# Editing a minibinder against CDP-paratose 2-epimerase

The target is bacterial CDP-paratose 2-epimerase.

Target sequence: MTDHLLTRTIVIKRPREEVFEFFADASNLEQITPPELNFHILTTLPIEMRTGTLIDYQLRLYGFPMKWRTEITLWQPPEVFVDTQLKGPYQKWVHRHTFTEIEGRQTQIDDEVIFRLPLEPLSLLGLPLIRRQLDYIFDYRQKKVAELLG

Starting binder sequence: SKLEKFLDALENNPDDPETILVKALQAVDEYKYYYENGYDDDDFGKIGFYAYFYIIFYFLFRYLRRR

All structures and outcomes here are model predictions, not experimental measurements.

## Binder helix 2 and the adjoining loop

Design 1 edits binder Tyr35 to Glu and Asp42 to Ser, and its predicted binding is weaker than that of the reference, the best design so far (here, the starting sequence). Tyr35 lies against target Pro65, Met66 and Lys67, while Asp42 touches target Lys87 and hydrogen-bonds to the Gly88 backbone. The variant cannot be placed reliably, and either edit could be responsible.

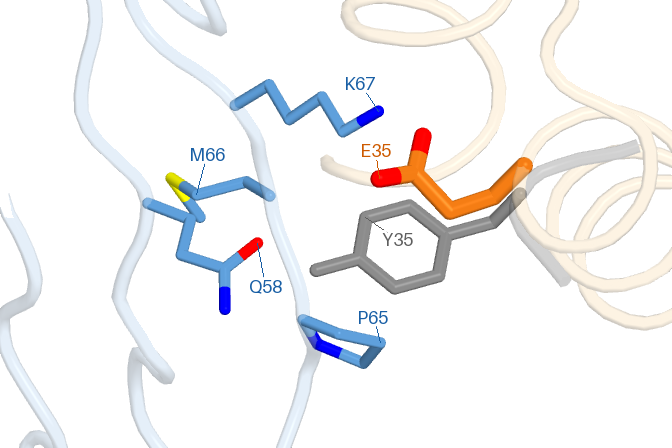
Tyr35 to Glu, with the old side chain gray, the new one orange, and target Gln58, Pro65, Met66 and Lys67 blue. Each close-up shows one of several predicted models, with close polar atoms joined by dashes; the discussion ignores those that don't recur across predictions.

Carrying Gln26 to Glu and Gly48 to Leu, design 2 forms a weaker predicted interaction than the reference. Binder Gln26 has no lasting target contact, and Gly48 only grazes target Phe64. Leucine may crowd that ring, but without a dependable pose the contacts do not explain the loss.

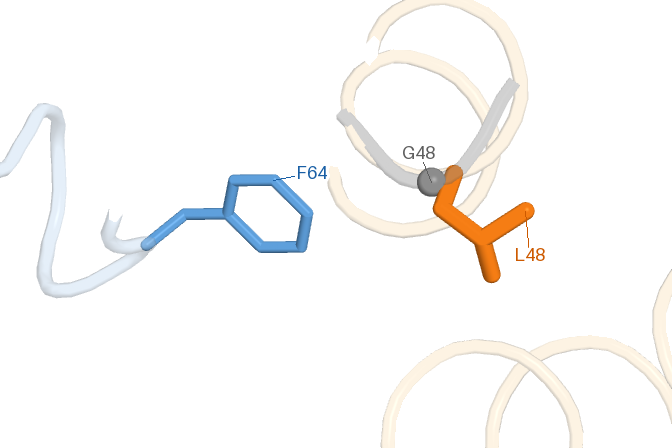
Gly48 to Leu beside target Phe64.

Design 3, Asp40 to Glu, registers as flat in predicted affinity. This binder loop residue trades a salt bridge with target Lys87 for one with target Lys67. Either lysine seems an adequate partner for an acid here, and Asp40 stays.

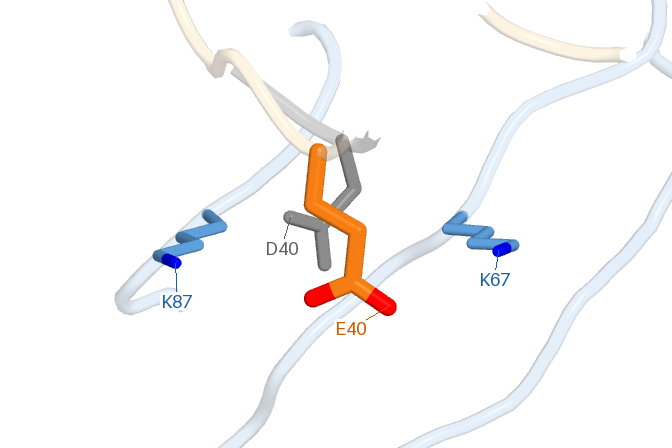
Asp40 to Glu with target Lys67 and Lys87.

Given Tyr35 to Trp and Gly48 to Glu in design 4, the model expects diminished binding. No clear pose emerges. The larger ring may fit poorly along target Pro65 to Lys67, or glutamate may bring an unpaired charge beside target Phe64.

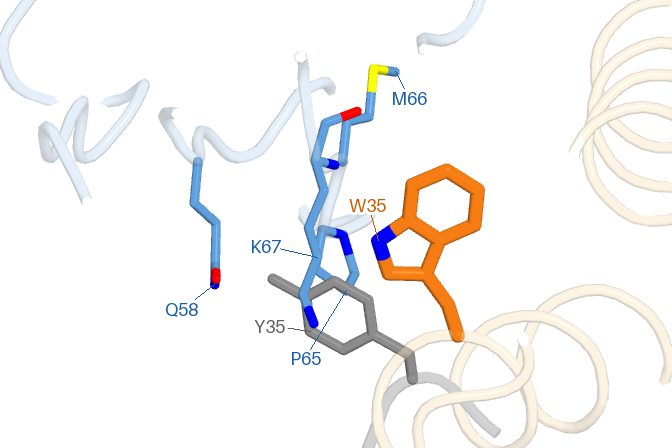
Tyr35 to Trp near target Gln58, Pro65, Met66 and Lys67.

## Along binder helix 3

In design 5, the predicted effect of Lys46 to Gln on affinity is detrimental. Binder Lys46 hydrogen-bonds to the backbone of target Gly88 and leans on target Pro118. Shorter, neutral glutamine may hold this site less well in the starting background, though its placement is uncertain.

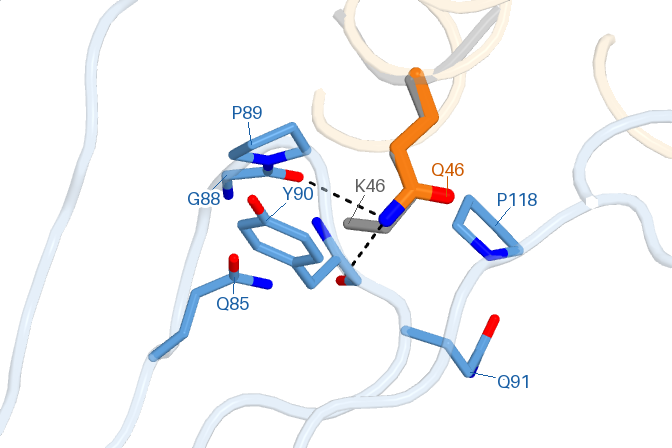
Lys46 to Gln among target Gly88, Pro89, Tyr90 and Pro118.

Design 6 is the Asp42 to Glu and Phe49 to Glu variant, and its modelled binding is weaker than the reference's. Binder Phe49 sits in a hydrophobic patch of target Leu61, Phe64, Met66 and Pro89, where burying a carboxylate should be costly. Lengthening Asp42 could also disturb its hydrogen bond to target Gly88, and there is no trustworthy pose to consult.

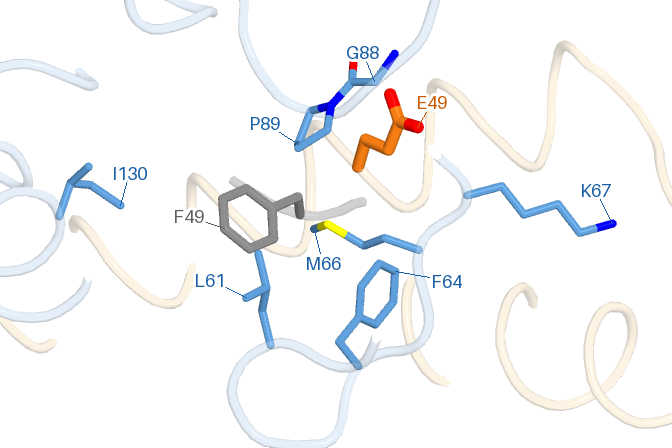
Phe49 to Glu amid target Leu61, Phe64, Met66 and Pro89.

Carrying Gly45 to Ile, design 7 forms a stronger predicted interaction than the reference. Glycine only brushes target Phe64, whereas isoleucine rests against target Met66 and Gly88. Binder Lys46 also gains a hydrogen bond to the target Tyr90 backbone, and binder Phe53 reaches target Gly126. The added side chain probably fills a gap, and replacing flexible glycine may steady the helix. Design 7 becomes the reference.

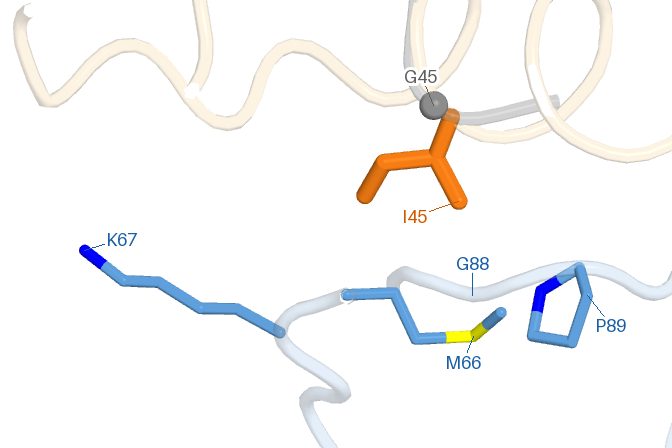
Gly45 to Ile with target Met66, Lys67, Gly88 and Pro89.

Design 8 combines Phe49 to Tyr, Tyr52 to Arg and Phe53 to Leu, and predicted affinity is up. Tyr49 stays in the hydrophobic patch and adds a hydrogen bond to target Gln133. Arg52 keeps the hydrogen bond to the target Tyr62 backbone and the contact with target Phe64, but gives up packing against Tyr62. Leu53 covers target Tyr62, Gly126, Leu129 and Ile130 as phenylalanine does, and binder Ile56 now meets Leu129. A smaller residue at 53 may let the helix settle closer, but no edit can be credited separately. All three pass into the new reference.

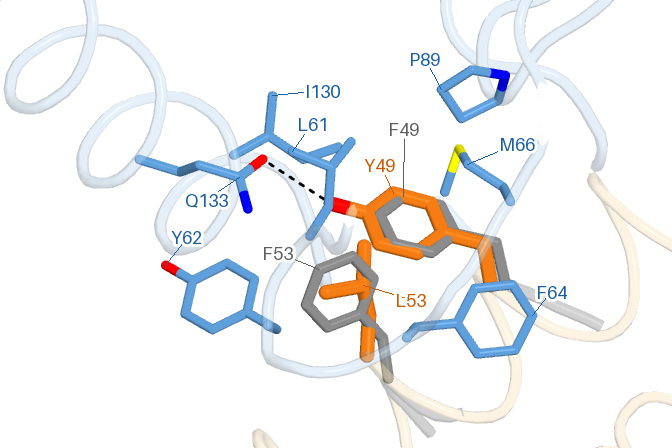
Phe49 to Tyr and Phe53 to Leu with target Leu61, Tyr62, Phe64, Ile130 and Gln133.

## Around target Gly88 and Pro118

Given Asp40 to Glu and Lys46 to Gln in design 9, the model expects essentially unaltered binding. Glu40 adds a salt bridge to target Lys67. Gln46 keeps the hydrogen bonds to the target Gly88 and Tyr90 backbones and touches Pro89 as well as Pro118. Elsewhere, binder Tyr31 gains target Pro65, while binder Tyr50 and Tyr54 lose target Leu117 and Leu122, respectively. Glutamine is tolerated here, unlike in design 5, perhaps because the remodelled helix or Glu40 compensates. Neither edit is kept.

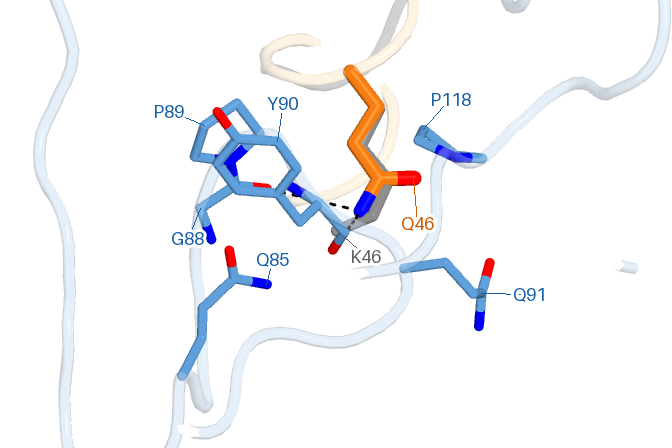
Lys46 to Gln beside target Gly88, Pro89, Tyr90 and Pro118.

In design 10, the expected effect of Asp42 to Ser, Lys46 to Gln and Tyr50 to Gln on affinity is severely detrimental. Binder Tyr50 hydrogen-bonds to the target Pro89 backbone and lies among target Leu117, Pro118, Leu119, Ser123 and Ile130. All three original residues bond to the same target loop, so changing them together may release it. The variant's own pose is unresolved.

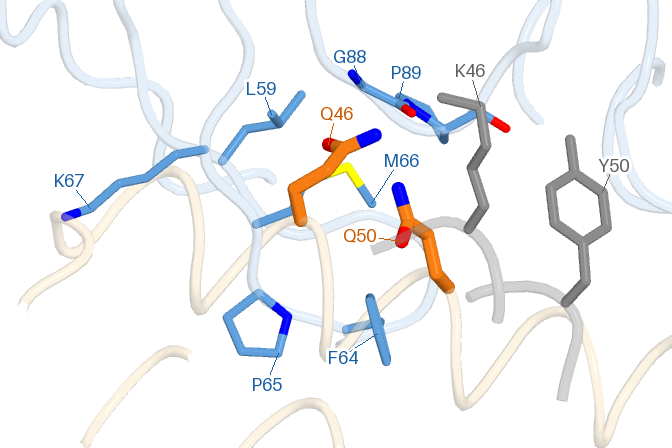
Tyr50 to Gln and Lys46 to Gln, laid onto the earlier design's pose, with target Phe64, Met66, Gly88 and Pro89.

Design 11 is the Tyr31 to Leu and Asp42 to His variant, and its computed binding is far weaker than the reference's. Binder Tyr31 touches target Phe64 and hydrogen-bonds to the Pro65 backbone, a bond that leucine's side chain cannot make. Histidine may also fit poorly against target Lys87 and Gly88. With no credible pose, both explanations remain open.

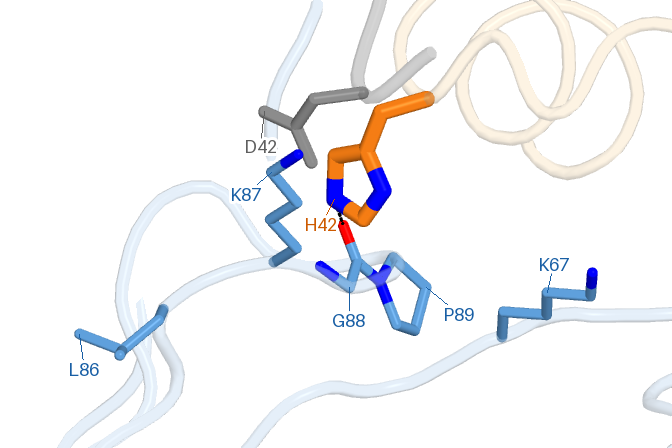
Asp42 to His near target Lys67, Lys87, Gly88 and Pro89.

Carrying only Tyr50 to Gln, design 12 forms a far weaker predicted interaction than the reference. The model cannot seat it reliably. In this background, glutamine apparently cannot replace a ring that spans target Leu117 to Leu119 and Ile130 while presenting a hydroxyl to the Pro89 backbone. This edit could account for much of the loss in design 10.

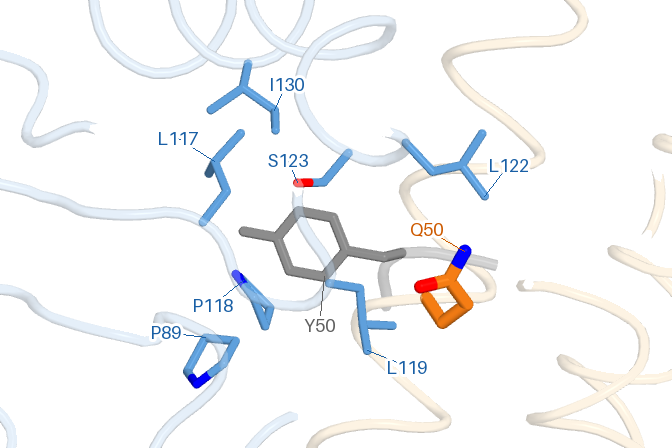
Tyr50 to Gln among target Pro89, Leu117, Pro118, Leu119, Ser123 and Ile130.

Design 13, Lys46 to Glu, registers as sharply down in predicted affinity. Its pose is undetermined, but chemistry suggests a reason. Lysine and glutamine can donate hydrogen bonds to backbone carbonyls such as those of target Gly88 and Tyr90, whereas charged glutamate cannot and would face those oxygens unfavorably.

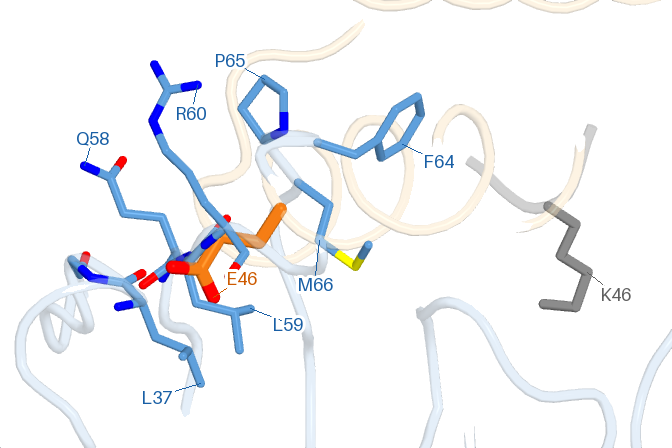
Lys46 to Glu, laid onto the earlier design's pose, with target Gln58, Arg60, Phe64 and Met66.

## The hydrophobic surface around target Tyr62 and Phe64

Given Leu3 to Gln, Tyr49 to Met and Leu53 to Lys in design 14, the model expects greatly diminished binding. In the reference, binder Leu3 touches target Leu119, Tyr49 occupies the patch around target Phe64, and Leu53 meets target Leu129 and Ile130. A charge at the nonpolar site of residue 53 is a plausible cost, as is losing the ring at 49, but no firm pose shows what happens.

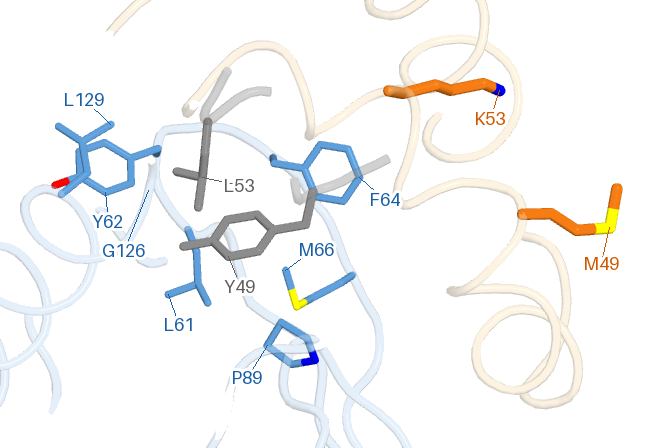
Tyr49 to Met and Leu53 to Lys, laid onto the earlier design's pose, with target Leu61, Tyr62, Phe64 and Leu129.

In design 15, the predicted effect of Leu7 to Ile, Leu53 to Met and Ile56 to Ser on affinity is strongly detrimental. Binder Leu7 contacts target Leu119, while Leu53 and Ile56 both cover target Tyr62 and Leu129. Small, polar serine may leave that surface exposed, though the other edits alter shape too and the binding geometry is uncertain.

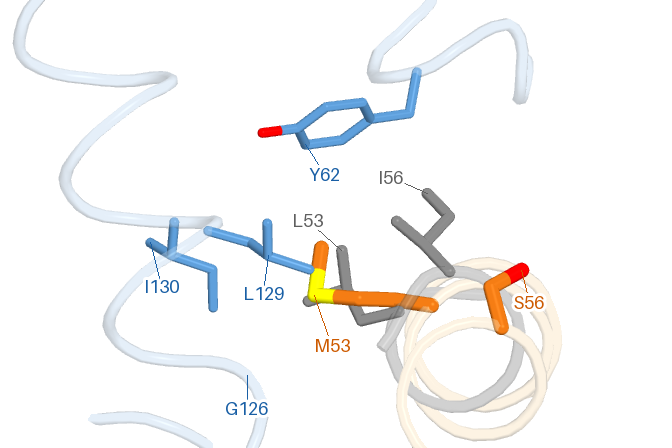
Leu53 to Met and Ile56 to Ser with target Tyr62, Gly126, Leu129 and Ile130.

Design 16 is the Tyr49 to Phe and Tyr50 to Gln variant, and its predicted binding is stronger than the reference's. Phe49 retains the hydrophobic patch without the bond to target Gln133. Gln50 touches target Pro118, Leu119 and Ser123 but gives up Leu117, Ile130 and the Pro89 bond. Binder Tyr31 gains target Pro65, and target Lys87 gains a contact with binder Ile45 and a backbone hydrogen bond with binder Asp40. Binder Leu53 loses target Gly126, and binder Tyr54 loses target Leu122 and Leu125.

Only residue 49 separates this design from design 12, so alongside Gln50 the model clearly prefers phenylalanine to tyrosine. Removing the hydroxyl may free the helix to shift toward target Lys87. Both edits carry forward into the reference.

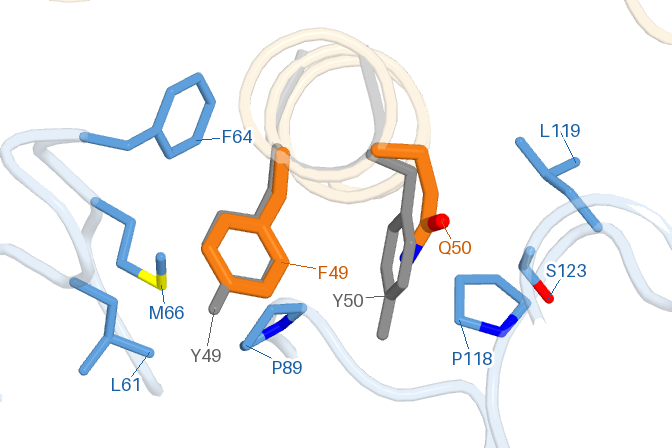
Tyr49 to Phe and Tyr50 to Gln with target Phe64, Met66, Pro89, Pro118, Leu119 and Ser123.

Carrying Tyr31 to Ser, Asp41 to Tyr and Leu53 to Tyr, design 17 forms a far weaker modelled interaction than the reference. It has no convincing pose. Serine removes the ring lying over target Phe64 and Pro65, and Tyr53 adds bulk and a hydroxyl near target Leu129 and Ile130, so either may be costly. Binder Asp41 only skims target Lys87, leaving its part unclear.

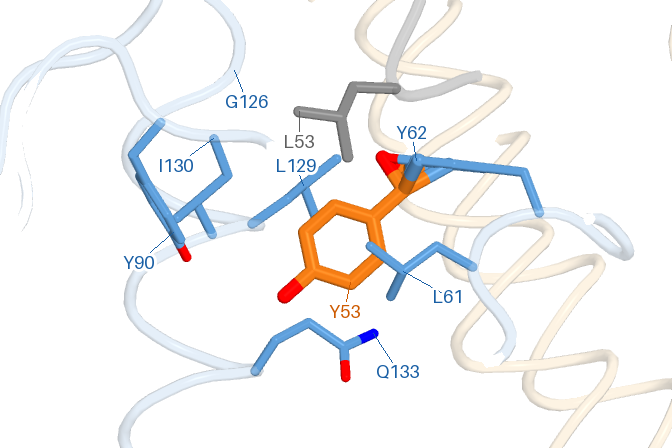
Leu53 to Tyr among target Tyr62, Gly126, Leu129 and Ile130.

Design 18 combines Tyr35 to Phe, Leu53 to Pro and Ile56 to Val, and predicted affinity is steeply down. Proline probably distorts binder helix 3 where it meets target Tyr62, Leu129 and Ile130. Valine also shortens residue 56, and Phe35 lacks the hydroxyl of the tyrosine beside target Pro65 and Met66. The complex is not reliably modelled, and these effects cannot be separated.

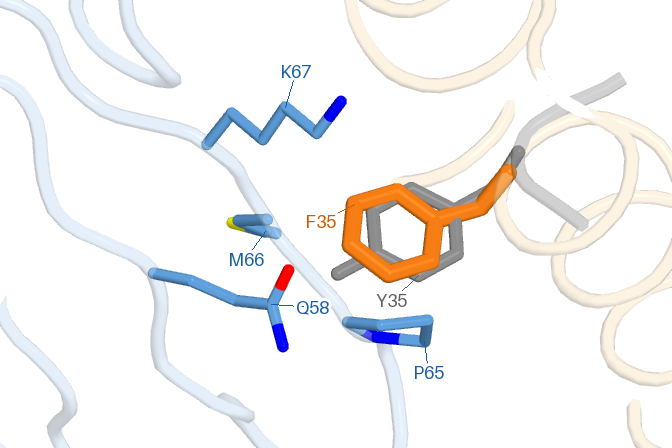
Tyr35 to Phe near target Gln58, Pro65, Met66 and Lys67.

## The whole interface

Design 16 is the best overall, with a confidently modelled interface and far stronger predicted binding than the start. Its net edits are Gly45 to Ile, Tyr50 to Gln, Tyr52 to Arg and Phe53 to Leu.

Final binder sequence: SKLEKFLDALENNPDDPETILVKALQAVDEYKYYYENGYDDDDFIKIGFQARLYIIFYFLFRYLRRR

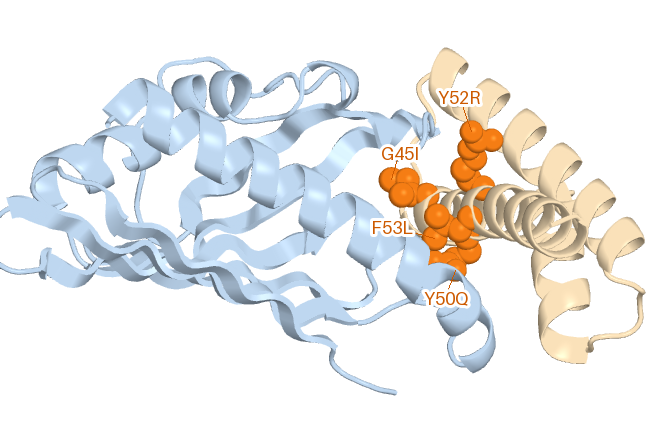
The final complex, with the target pale blue, the binder pale orange and the side chains that differ from the start as orange spheres.

The predictions favor a continuous hydrophobic face on binder helix 3: Ile45 against target Met66 and Gly88, an aromatic ring at 49 among target Leu61, Phe64, Met66 and Pro89, and Leu53 and Ile56 over target Tyr62 and Leu129. Positions 49 and 50 are best chosen together, since Tyr50 is compatible with either phenylalanine or tyrosine at 49, while Gln50 is favored only beside phenylalanine.

Around that face, the favored designs hydrogen-bond to the target's backbone, from binder Tyr31 to Pro65, Asp42 to Gly88, Lys46 to Gly88 and Tyr90, and Arg52 to Tyr62. They also keep binder Tyr35 over target Pro65 and Met66, and an acid at 40 near target Lys67 and Lys87.

The predictions argue directly against glutamate at binder position 46. Less certainly, because those edits come in combinations, they also disfavor charge at 49 or 53, proline within helix 3, large side chains at 48, smaller ones at 31 or 56, and replacing Tyr35 or Asp42.